Scientist: A leucine sits among the arginines at this site on the target, a predicted transcriptional regulator from Oscillospiraceae.

The target sequence is MDSSIGLRIREVRNRFGLSQTEFGKRLDVSRDVINNLELSRLKKDPGALLRLICKTYNVNYGWLMNGEGEMIAPDASQDLTIKIAKLLEGENETAKKVFQAFAAFSEEDWKTVKKFIDSLK

The starting minibinder is MDFTDAEEYRLYKKFGIDPDAPNAKMRLDDAIDEHLLAAYGPNAGADPNIEFSAEKDREIILRALEQ

A model of the two together, with the target as the first chain:
Amino acid sequence: MDSSIGLRIREVRNRFGLSQTEFGKRLDVSRDVINNLELSRLKKDPGALLRLICKTYNVNYGWLMNGEGEMIAPDASQDLTIKIAKLLEGENETAKKVFQAFAAFSEEDWKTVKKFIDSLK
Amino acid sequence: MDFTDAEEYRLYKKFGIDPDAPNAKMRLDDAIDEHLLAAYGPNAGADPNIEFSAEKDREIILRALEQ
């Protein structure tokens, strides 16, 4: 494990104002696991834990691993907004029509969709 | 590694941290990290010949209170 990764994990924790205990709580790991992670002491490849940190704290994986880009990734609603914008800018007219149809759904239309989905299991 | 409330209070004072500050526990953990990095060296974590334990780390930190 690159020692710079451990230091960047501490930067994430400090960004959120958290102790090692508090940081680990959302990851379901002990304070000692976080301490060893920040000191670059983990024997086993911590790849799953690093990805969980990124998901839990909205951290850019490329930044965590390599220092590239910004620490904080866009939130899920902004990511969806970007994907919708790219869809609407593209040339896939069928996809645009499908999206426009769903965007026009009323609350009652979504209730009907929910009843159908619930009936499948 | 765990510290008693009394040990933790003494560590706050040793490292110059206000124990009533809202980020006191974060700052203590940072100070402990820095103390351990200084004690072992910055690359010790990657050294396959060094075995780490919470008990030894705890002893190193508490030894700072004796100075």
């Amino acid at each position: 494990m690159d020692s710079s990764i451990g230091l960047r994990i501490r930067e994430v924790r400090n960004r959120f104002g958290l102790s090692q205990t508090e940081f680990g709580k959302r990851l379901d790991v002990s304070r000692d696991v976080i301490n060893n992670l920040e000191l670059s002491r983990l024997k086993k490849d911590p790849g799953a834990l690093l990805r969980l940190i990124c998901k839990t704290y909205n951290v850019n994986y490329g930044w965590l691993m390599n220092g590239e880009g910004e620490m904080i990734a866009p939130d899920a609603s902004q990511d969806l907004t970007i994907k919708i914008a790219k869809l609407l800018e593209g040339e896939n007219e069928t996809a645009k029509k499908v999206f426009q149809a769903f965007a026009a759904f009323s609350e009652e239309d979504w209730k009907t969709v929910k009843k159908f989905i619930d009936s499948l299991k | 590694m765990d510290f008693t409330d009394a040990e933790e209070y003494r560590l706050y004072k040793k490292f110059g941290i206000d124990p009533d500050a809202p980020n006191a526990k974060m700052r203590l953990d940072d100070a402990i990290d820095e103390h351990l990095l200084a004690a072992y060296g910055p690359n010790a974590g990657a050294d396959p010949n060094i075995e780490f334990s919470a008990e030894k780390d705890r002893e190193i930190i508490l030894r700072a209170l004796e100075q």

How do they meet?

Colleague: Every structure and outcome here comes from computation, with nothing measured. The binder's second helix lays Asp33, Leu36 and Leu37 against that leucine, Leu39, while its acidic side chains pair with the target's Arg10, Arg13 and Arg31. The best design so far serves as the template for each step's swaps.

Scientist: What does Asp29Ser + Ile32Glu do to the binder?

Colleague: It scores far below the template, and no reliable pose emerges. Asp29 pairs with the target's Arg31 and hydrogen-bonds to its Gln20 backbone, whereas Ile32 only grazes Arg31. Neutral serine cannot keep that salt bridge, and the new glutamate apparently doesn't compensate.

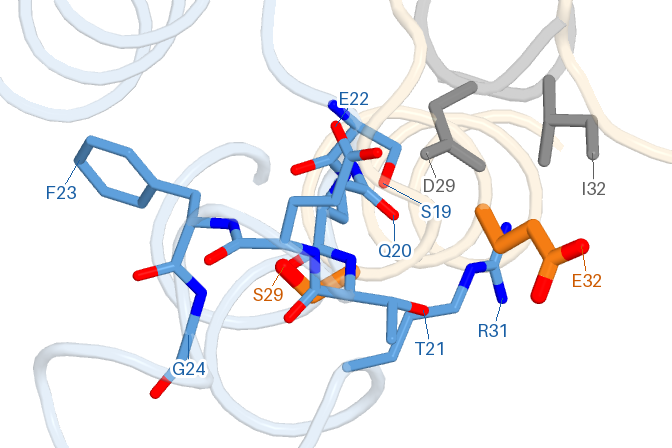
Asp29Ser + Ile32Glu laid onto the template's pose near Gln20 and Arg31, with old side chains gray, new ones orange and target residues blue. Dashes in these pictures mark polar contacts in a single prediction; the text follows the consensus of the predictions, so the two can differ.

Scientist: And Glu34Gln + Leu36Tyr?

Colleague: Predicted binding is much weaker, with no dependable placement. Glutamine removes the charge that pairs Glu34 with the target's Arg10, and tyrosine puts a bulky ring where Leu36 rests on the target's Leu39. Either could be responsible.

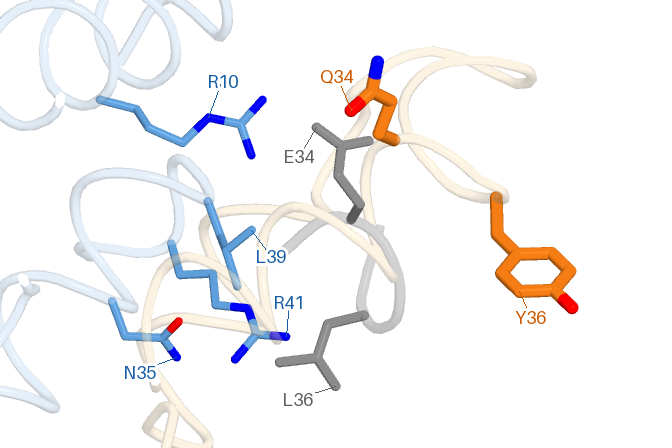
Glu34Gln + Leu36Tyr overlaid on the template's pose, near target Arg10 and Leu39.

Scientist: What about Asp30Asn + Glu34Asp?

Colleague: That is expected to help, and it becomes the template. Asp30 has a salt bridge to the target's Arg13 and a hydrogen bond to its Asn14. Asn30, whose amide can both donate and accept, hydrogen-bonds to both and to Arg10 as well. The shorter Asp34 keeps the Arg10 salt bridge. Elsewhere, the binder's Asp33 and Gly45 gain hydrogen bonds to the target's Asn35 and Lys43. Neither swap can take sole credit.

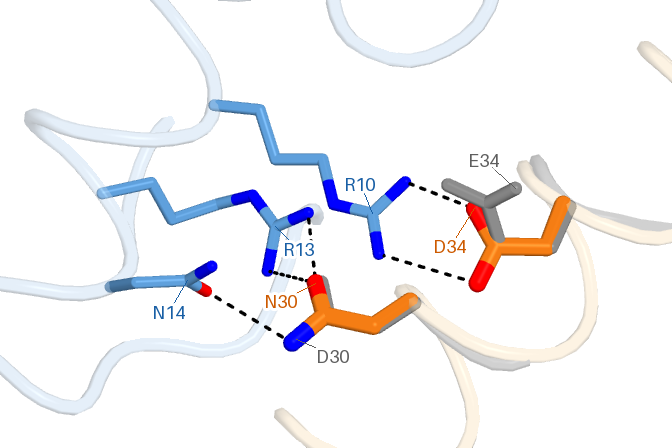
Asp30Asn + Glu34Asp with target Arg10, Arg13 and Asn14.

Scientist: How does Asn30Gln + Phe52Glu fare?

Colleague: It is predicted to destabilize the complex severely, leaving the pose uncertain. The longer glutamine may overshoot Asn30's partners on the target. Glutamate could in principle pair with the target's Arg41, but it gives up the flat ring that Phe52 rests against that arginine.

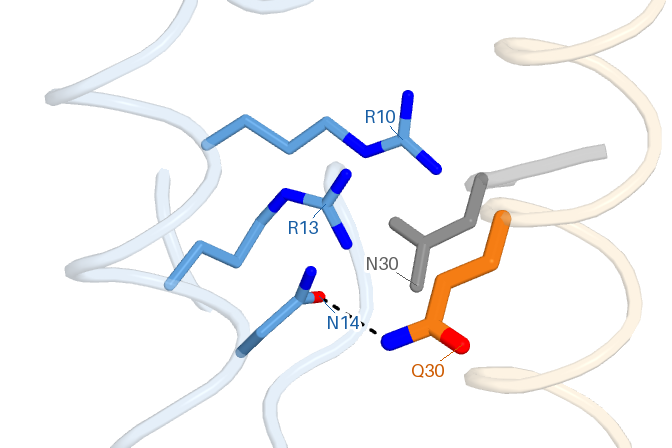
Asn30Gln beside target Arg10, Arg13 and Asn14.

Scientist: Take Arg10Ala + Lys25Asp + Ile32Gln in the binder.

Colleague: The set is predicted to be harmless but no improvement, so the template stays. The binder's position 10 makes no lasting contact, and position 25 only brushes the target's Ser19. Gln32 gains a hydrogen bond to the target's Arg31, perhaps offset by losses elsewhere, including the salt bridge from Asp33 to the target's Arg13.

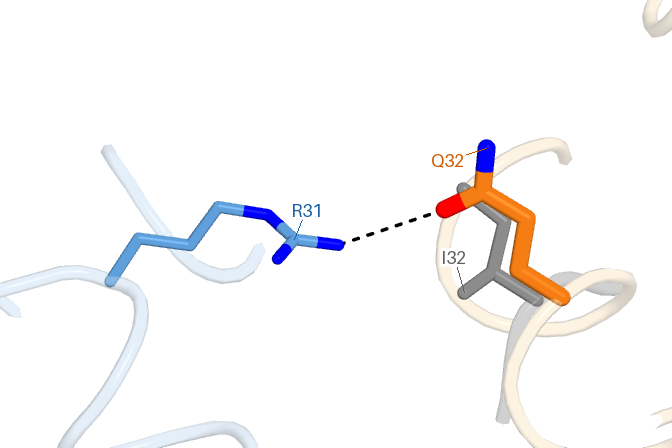
Ile32Gln next to target Arg31.

Scientist: What comes of Met1Leu + Tyr40Gln?

Colleague: Predicted binding is weaker. The binder's first residue bonds to the target's Asp32 through its backbone, which leucine preserves. Tyr40 scarcely meets the target's Arg41, while Gln40 hydrogen-bonds to it and to the Leu39 backbone. However, the binder's Gly45 loses its bond to Lys43, so new hydrogen bonds need not mean a net gain.

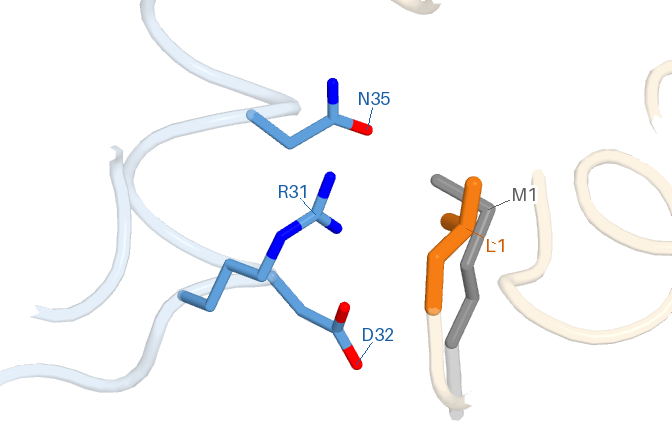
Met1Leu with target Arg31, Asp32 and Asn35.

Scientist: And Leu36Ile + Phe52Tyr?

Colleague: The pair is expected to hurt. Tyr52 still lies against the target's Arg41, but Ile36 hardly reaches Leu39, where leucine fits snugly. Isoleucine branches closer to the backbone, so shape may be the trouble. The binder's Asp33 also loses its links to Arg13 and Asn35, and Gly45 its link to Lys43.

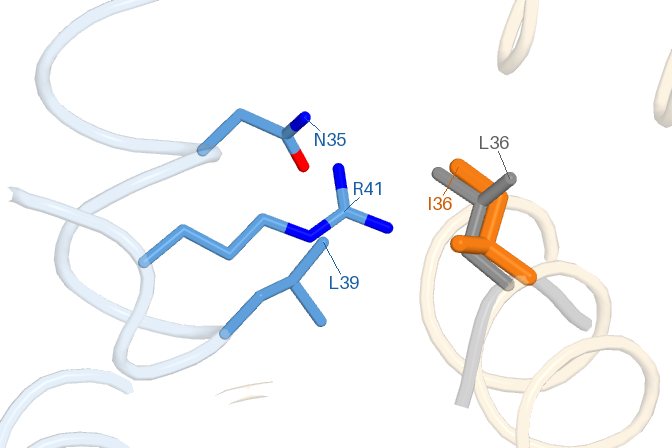
Leu36Ile among target Asn35, Leu39 and Arg41.

Scientist: Where does Tyr40Gln + Gly45Asp land?

Colleague: It scores below the template. Gln40 again bonds to the target's Leu39 and Arg41. Asp45 only skims the target's Met1 and Ser40, and lacks glycine's backbone bond to Lys43. That loop may need glycine's flexibility, though Gln40 is suspect too, appearing in both variants that share this pattern.

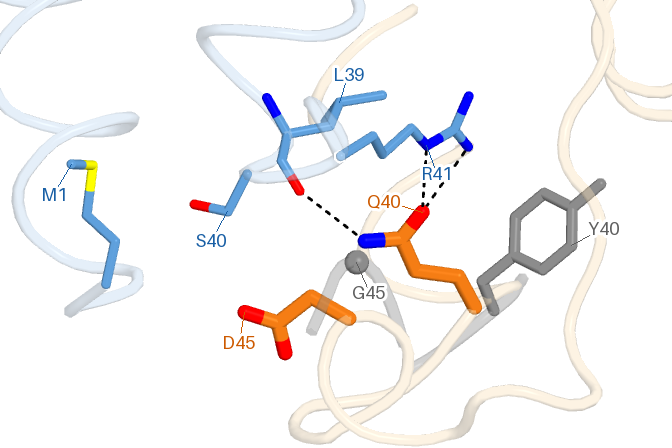
Tyr40Gln + Gly45Asp near target Met1, Leu39, Ser40 and Arg41.

Scientist: What about Pro48Asp + Ile50Tyr?

Colleague: That is predicted to be harmful. Both loop positions have only glancing contact with the target's Lys43, before and after, so the contacts don't explain it. Losing proline's stiffness might loosen the loop.

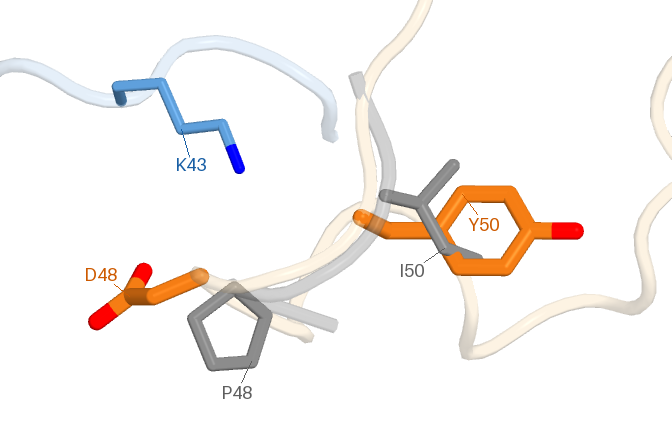
Pro48Asp + Ile50Tyr beside target Lys43.

Scientist: How about Met26Glu + Asp29Glu + Gly45Pro?

Colleague: It falls far below the template in score, without a credible pose. Met26 nestles against the target's Asn14, Gly17 and Leu18, a patch probably ill suited to a charge. Glu29 lengthens the side chain that meets the target's Arg31, and proline constrains the loop that bonds to its Lys43. The blame can't be divided.

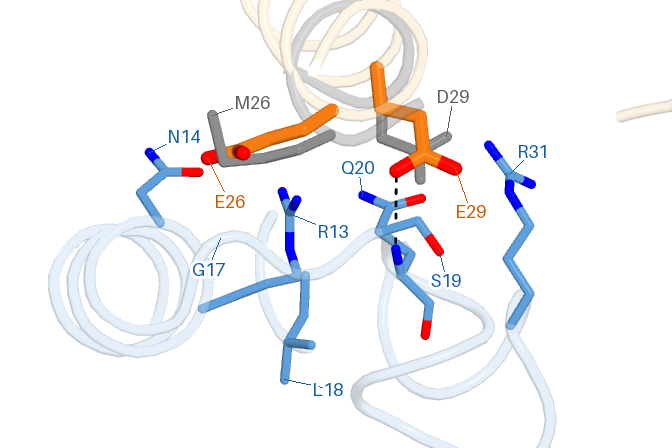
Met26Glu + Asp29Glu near target Asn14, Gly17, Leu18, Gln20 and Arg31.

Scientist: And Asp47Phe + Pro48Ala + Asp57Asn?

Colleague: These are expected to hurt badly, and the binder finds no settled position. Asn57 cannot keep Asp57's salt bridge to the target's Arg41. The other swaps may reshape the loop where Asp47's backbone bonds to the target's Lys43.

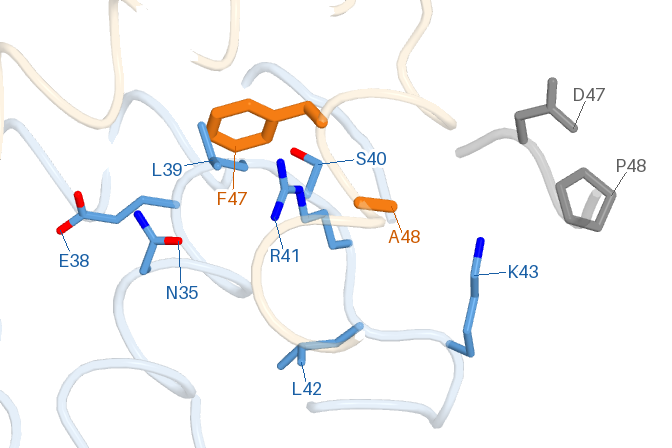
Asp47Phe + Pro48Ala placed on the template's pose, near target Arg41 and Lys43.

Scientist: What does Asp29Glu + Ile32Val give?

Colleague: Predicted binding is essentially unchanged, and the template stands. Glu29 keeps the bond to the target's Gln20 backbone but trades Arg31 for Arg13 as its salt-bridge partner, while the binder's Asp33 loses Arg13. Val32 makes no lasting contact. Position 29 seems to accept either acid, so Glu29 alone probably doesn't explain the result with Met26Glu and Gly45Pro.

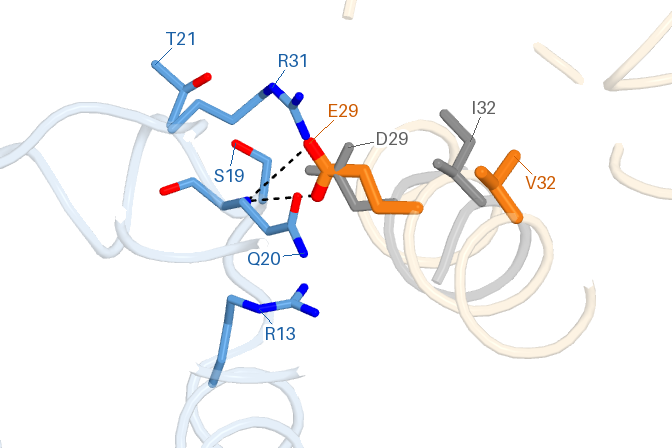
Asp29Glu + Ile32Val with target Arg13, Ser19, Gln20 and Arg31.

Scientist: What of Asn30Thr + Asp47Glu?

Colleague: The prediction is strong destabilization, with no trustworthy pose. Threonine is branched and lacks the amide that Asn30 offers the target's Arg10, Arg13 and Asn14. Asp47 meets the target's Lys43 through its backbone, but glutamate could still alter that loop.

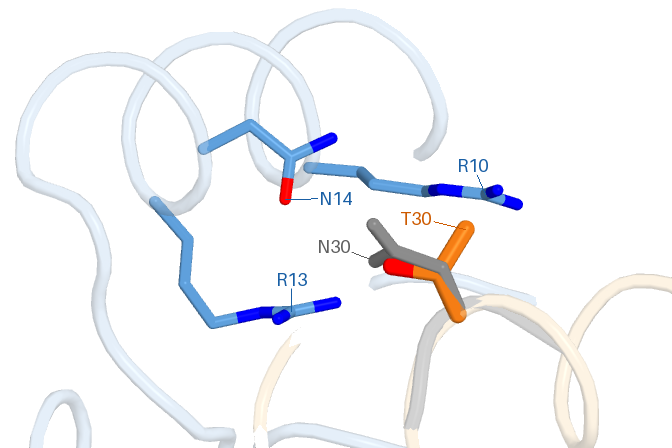
Asn30Thr superimposed on the template's pose, by target Arg10, Arg13 and Asn14.

Scientist: And Lys25Glu + Pro48Arg + Ala54Glu?

Colleague: Together they are predicted to be harmful. Positions that hardly touched the target now bring like charges together: Glu25 near its Glu22, and Glu54 near its Asp32. Arg48 finds no steady partner, and the binder's Gly45 and Asp47 lose their bonds to Lys43. A new hydrogen bond from the binder's Asn43 to the target's Ser3 apparently can't make up for that.

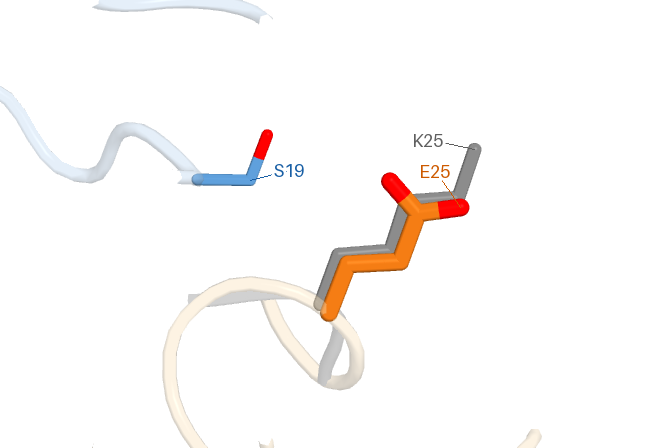
Lys25Glu next to target Ser19.

Scientist: What happens with Asp33Pro + Ala46Asn + Ala54Pro?

Colleague: This scores above the template and replaces it. Pro33 gives up Asp33's salt bridge to the target's Arg13 and its hydrogen bonds to Gln20 and Asn35, but stays against Leu39 and removes a negative charge near Glu38. Where the alanines made little contact, Asn46 bonds to the target's Met1 backbone and Pro54 rests on its Asp32. The binder's Asp29 gains contacts with Arg13 and Ser19, while Leu37 slips from Leu39. Less repulsion and the new contacts plausibly outweigh the losses, though no swap is isolated.

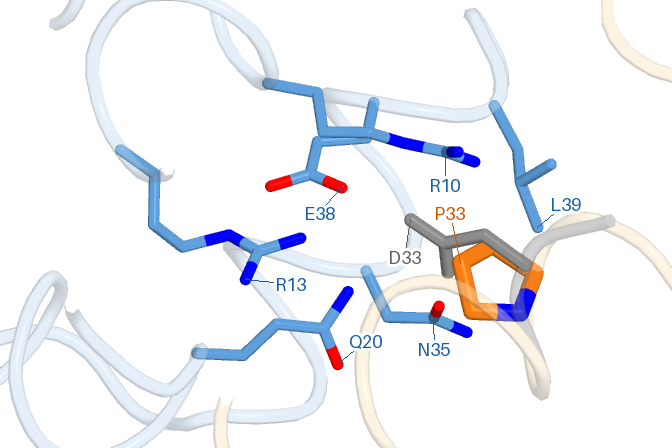
Asp33Pro among target Arg13, Gln20, Asn35, Glu38 and Leu39.

Scientist: How does Met26Leu + Phe52Leu do?

Colleague: Predicted binding is far weaker. Leu26 still meets the target's Asn14, Gly17 and Leu18, and Leu52 still meets its Arg41. The binder's Asp29 loses Ser19 and Pro33 gains Arg10, but such small shifts hardly explain so large a drop.

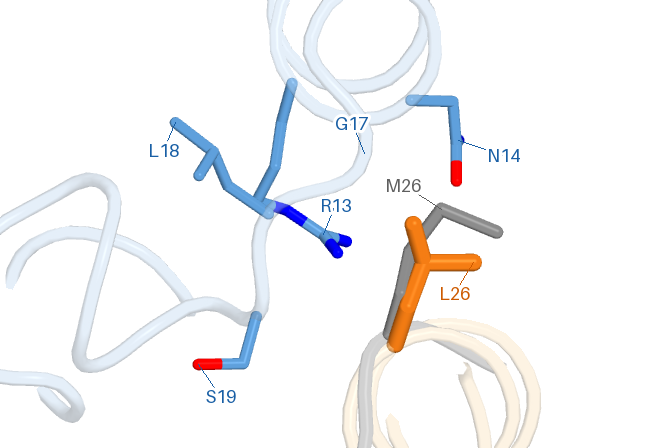
Met26Leu against target Asn14, Gly17 and Leu18.

Scientist: And Lys25Thr + Met26Leu?

Colleague: That is expected to hurt greatly. Thr25 settles against the target's Ser19 and the binder's Leu37 regains Leu39, but Leu26 loses the target's Asn14. Met26Leu is common to both large drops, suggesting that methionine's slender, flexible chain fits this patch better, though the swap never appears alone.

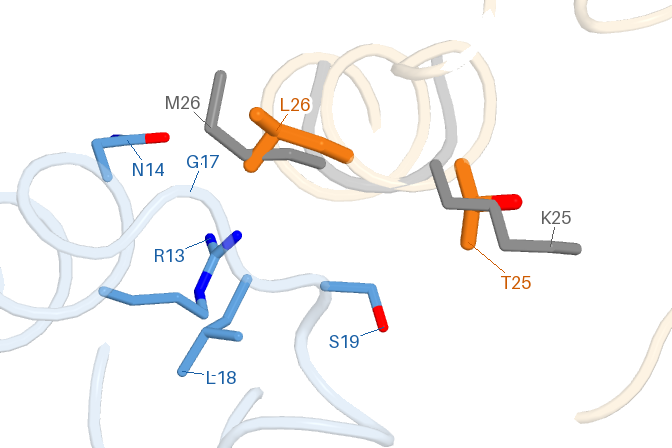
Lys25Thr + Met26Leu near target Asn14, Gly17, Leu18 and Ser19.

Scientist: What about Tyr9Arg + Leu37Met?

Colleague: The pair is predicted to be helpful and is carried forward. Position 9, in the binder's first helix, has no steady target contact either way. Met37 lies against the target's Leu39, which Leu37 only grazes in the template. Its longer reach is the likelier explanation, although an indirect effect of Arg9 remains possible.

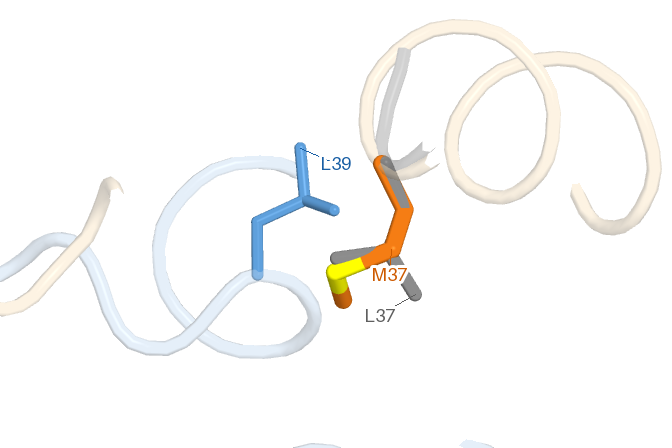
Leu37Met beside target Leu39.

Scientist: Which design comes out best overall?

Colleague: The one with Tyr9Arg + Asp30Asn + Asp33Pro + Glu34Asp + Leu37Met + Ala46Asn + Ala54Pro. It scores far above the start, with a confidently predicted interface.

Its sequence is MDFTDAEERRLYKKFGIDPDAPNAKMRLDNAIPDHLMAAYGPNAGNDPNIEFSPEKDREIILRALEQ

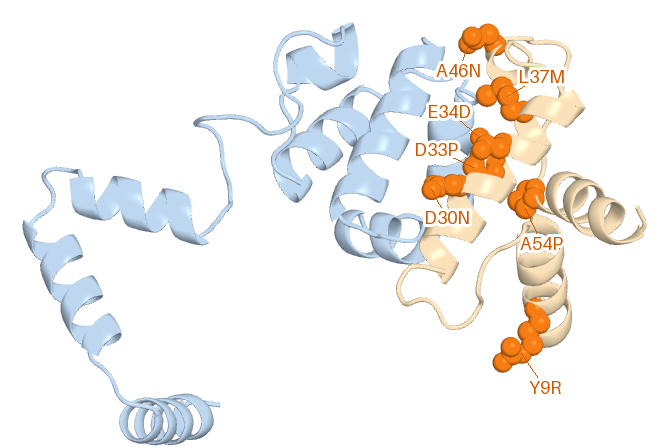
The whole final complex, with the target pale blue, the binder pale orange and side chains that differ from the start as orange spheres.

Scientist: So what does this target want from a binder?

Colleague: The predictions favor a helix combining nonpolar packing with well-placed polar groups. The binder's Pro33, Leu36 and Met37 gather around the target's Leu39, and Met26 covers its Asn14, Gly17 and Leu18. Acids at binder positions 29, 34 and 57 meet the target's Arg31, Arg10 and Arg41, while asparagine at 30 bonds to Arg13 and Asn14. Around the edges, the binder's Phe52 lies on Arg41, Pro54 on Asp32, and Asn46 reaches the target's Met1 backbone.

Since the swaps come in groups, the cautions are inferences. The predictions disfavor neutralizing those acids, replacing the binder's Met26, Leu36 or Phe52, putting glutamine or threonine at 30, and disturbing its loop around Gly45 to Pro48. They also argue against placing negative charge near the target's Glu22, Asp32 or Glu38, however inviting its arginines look.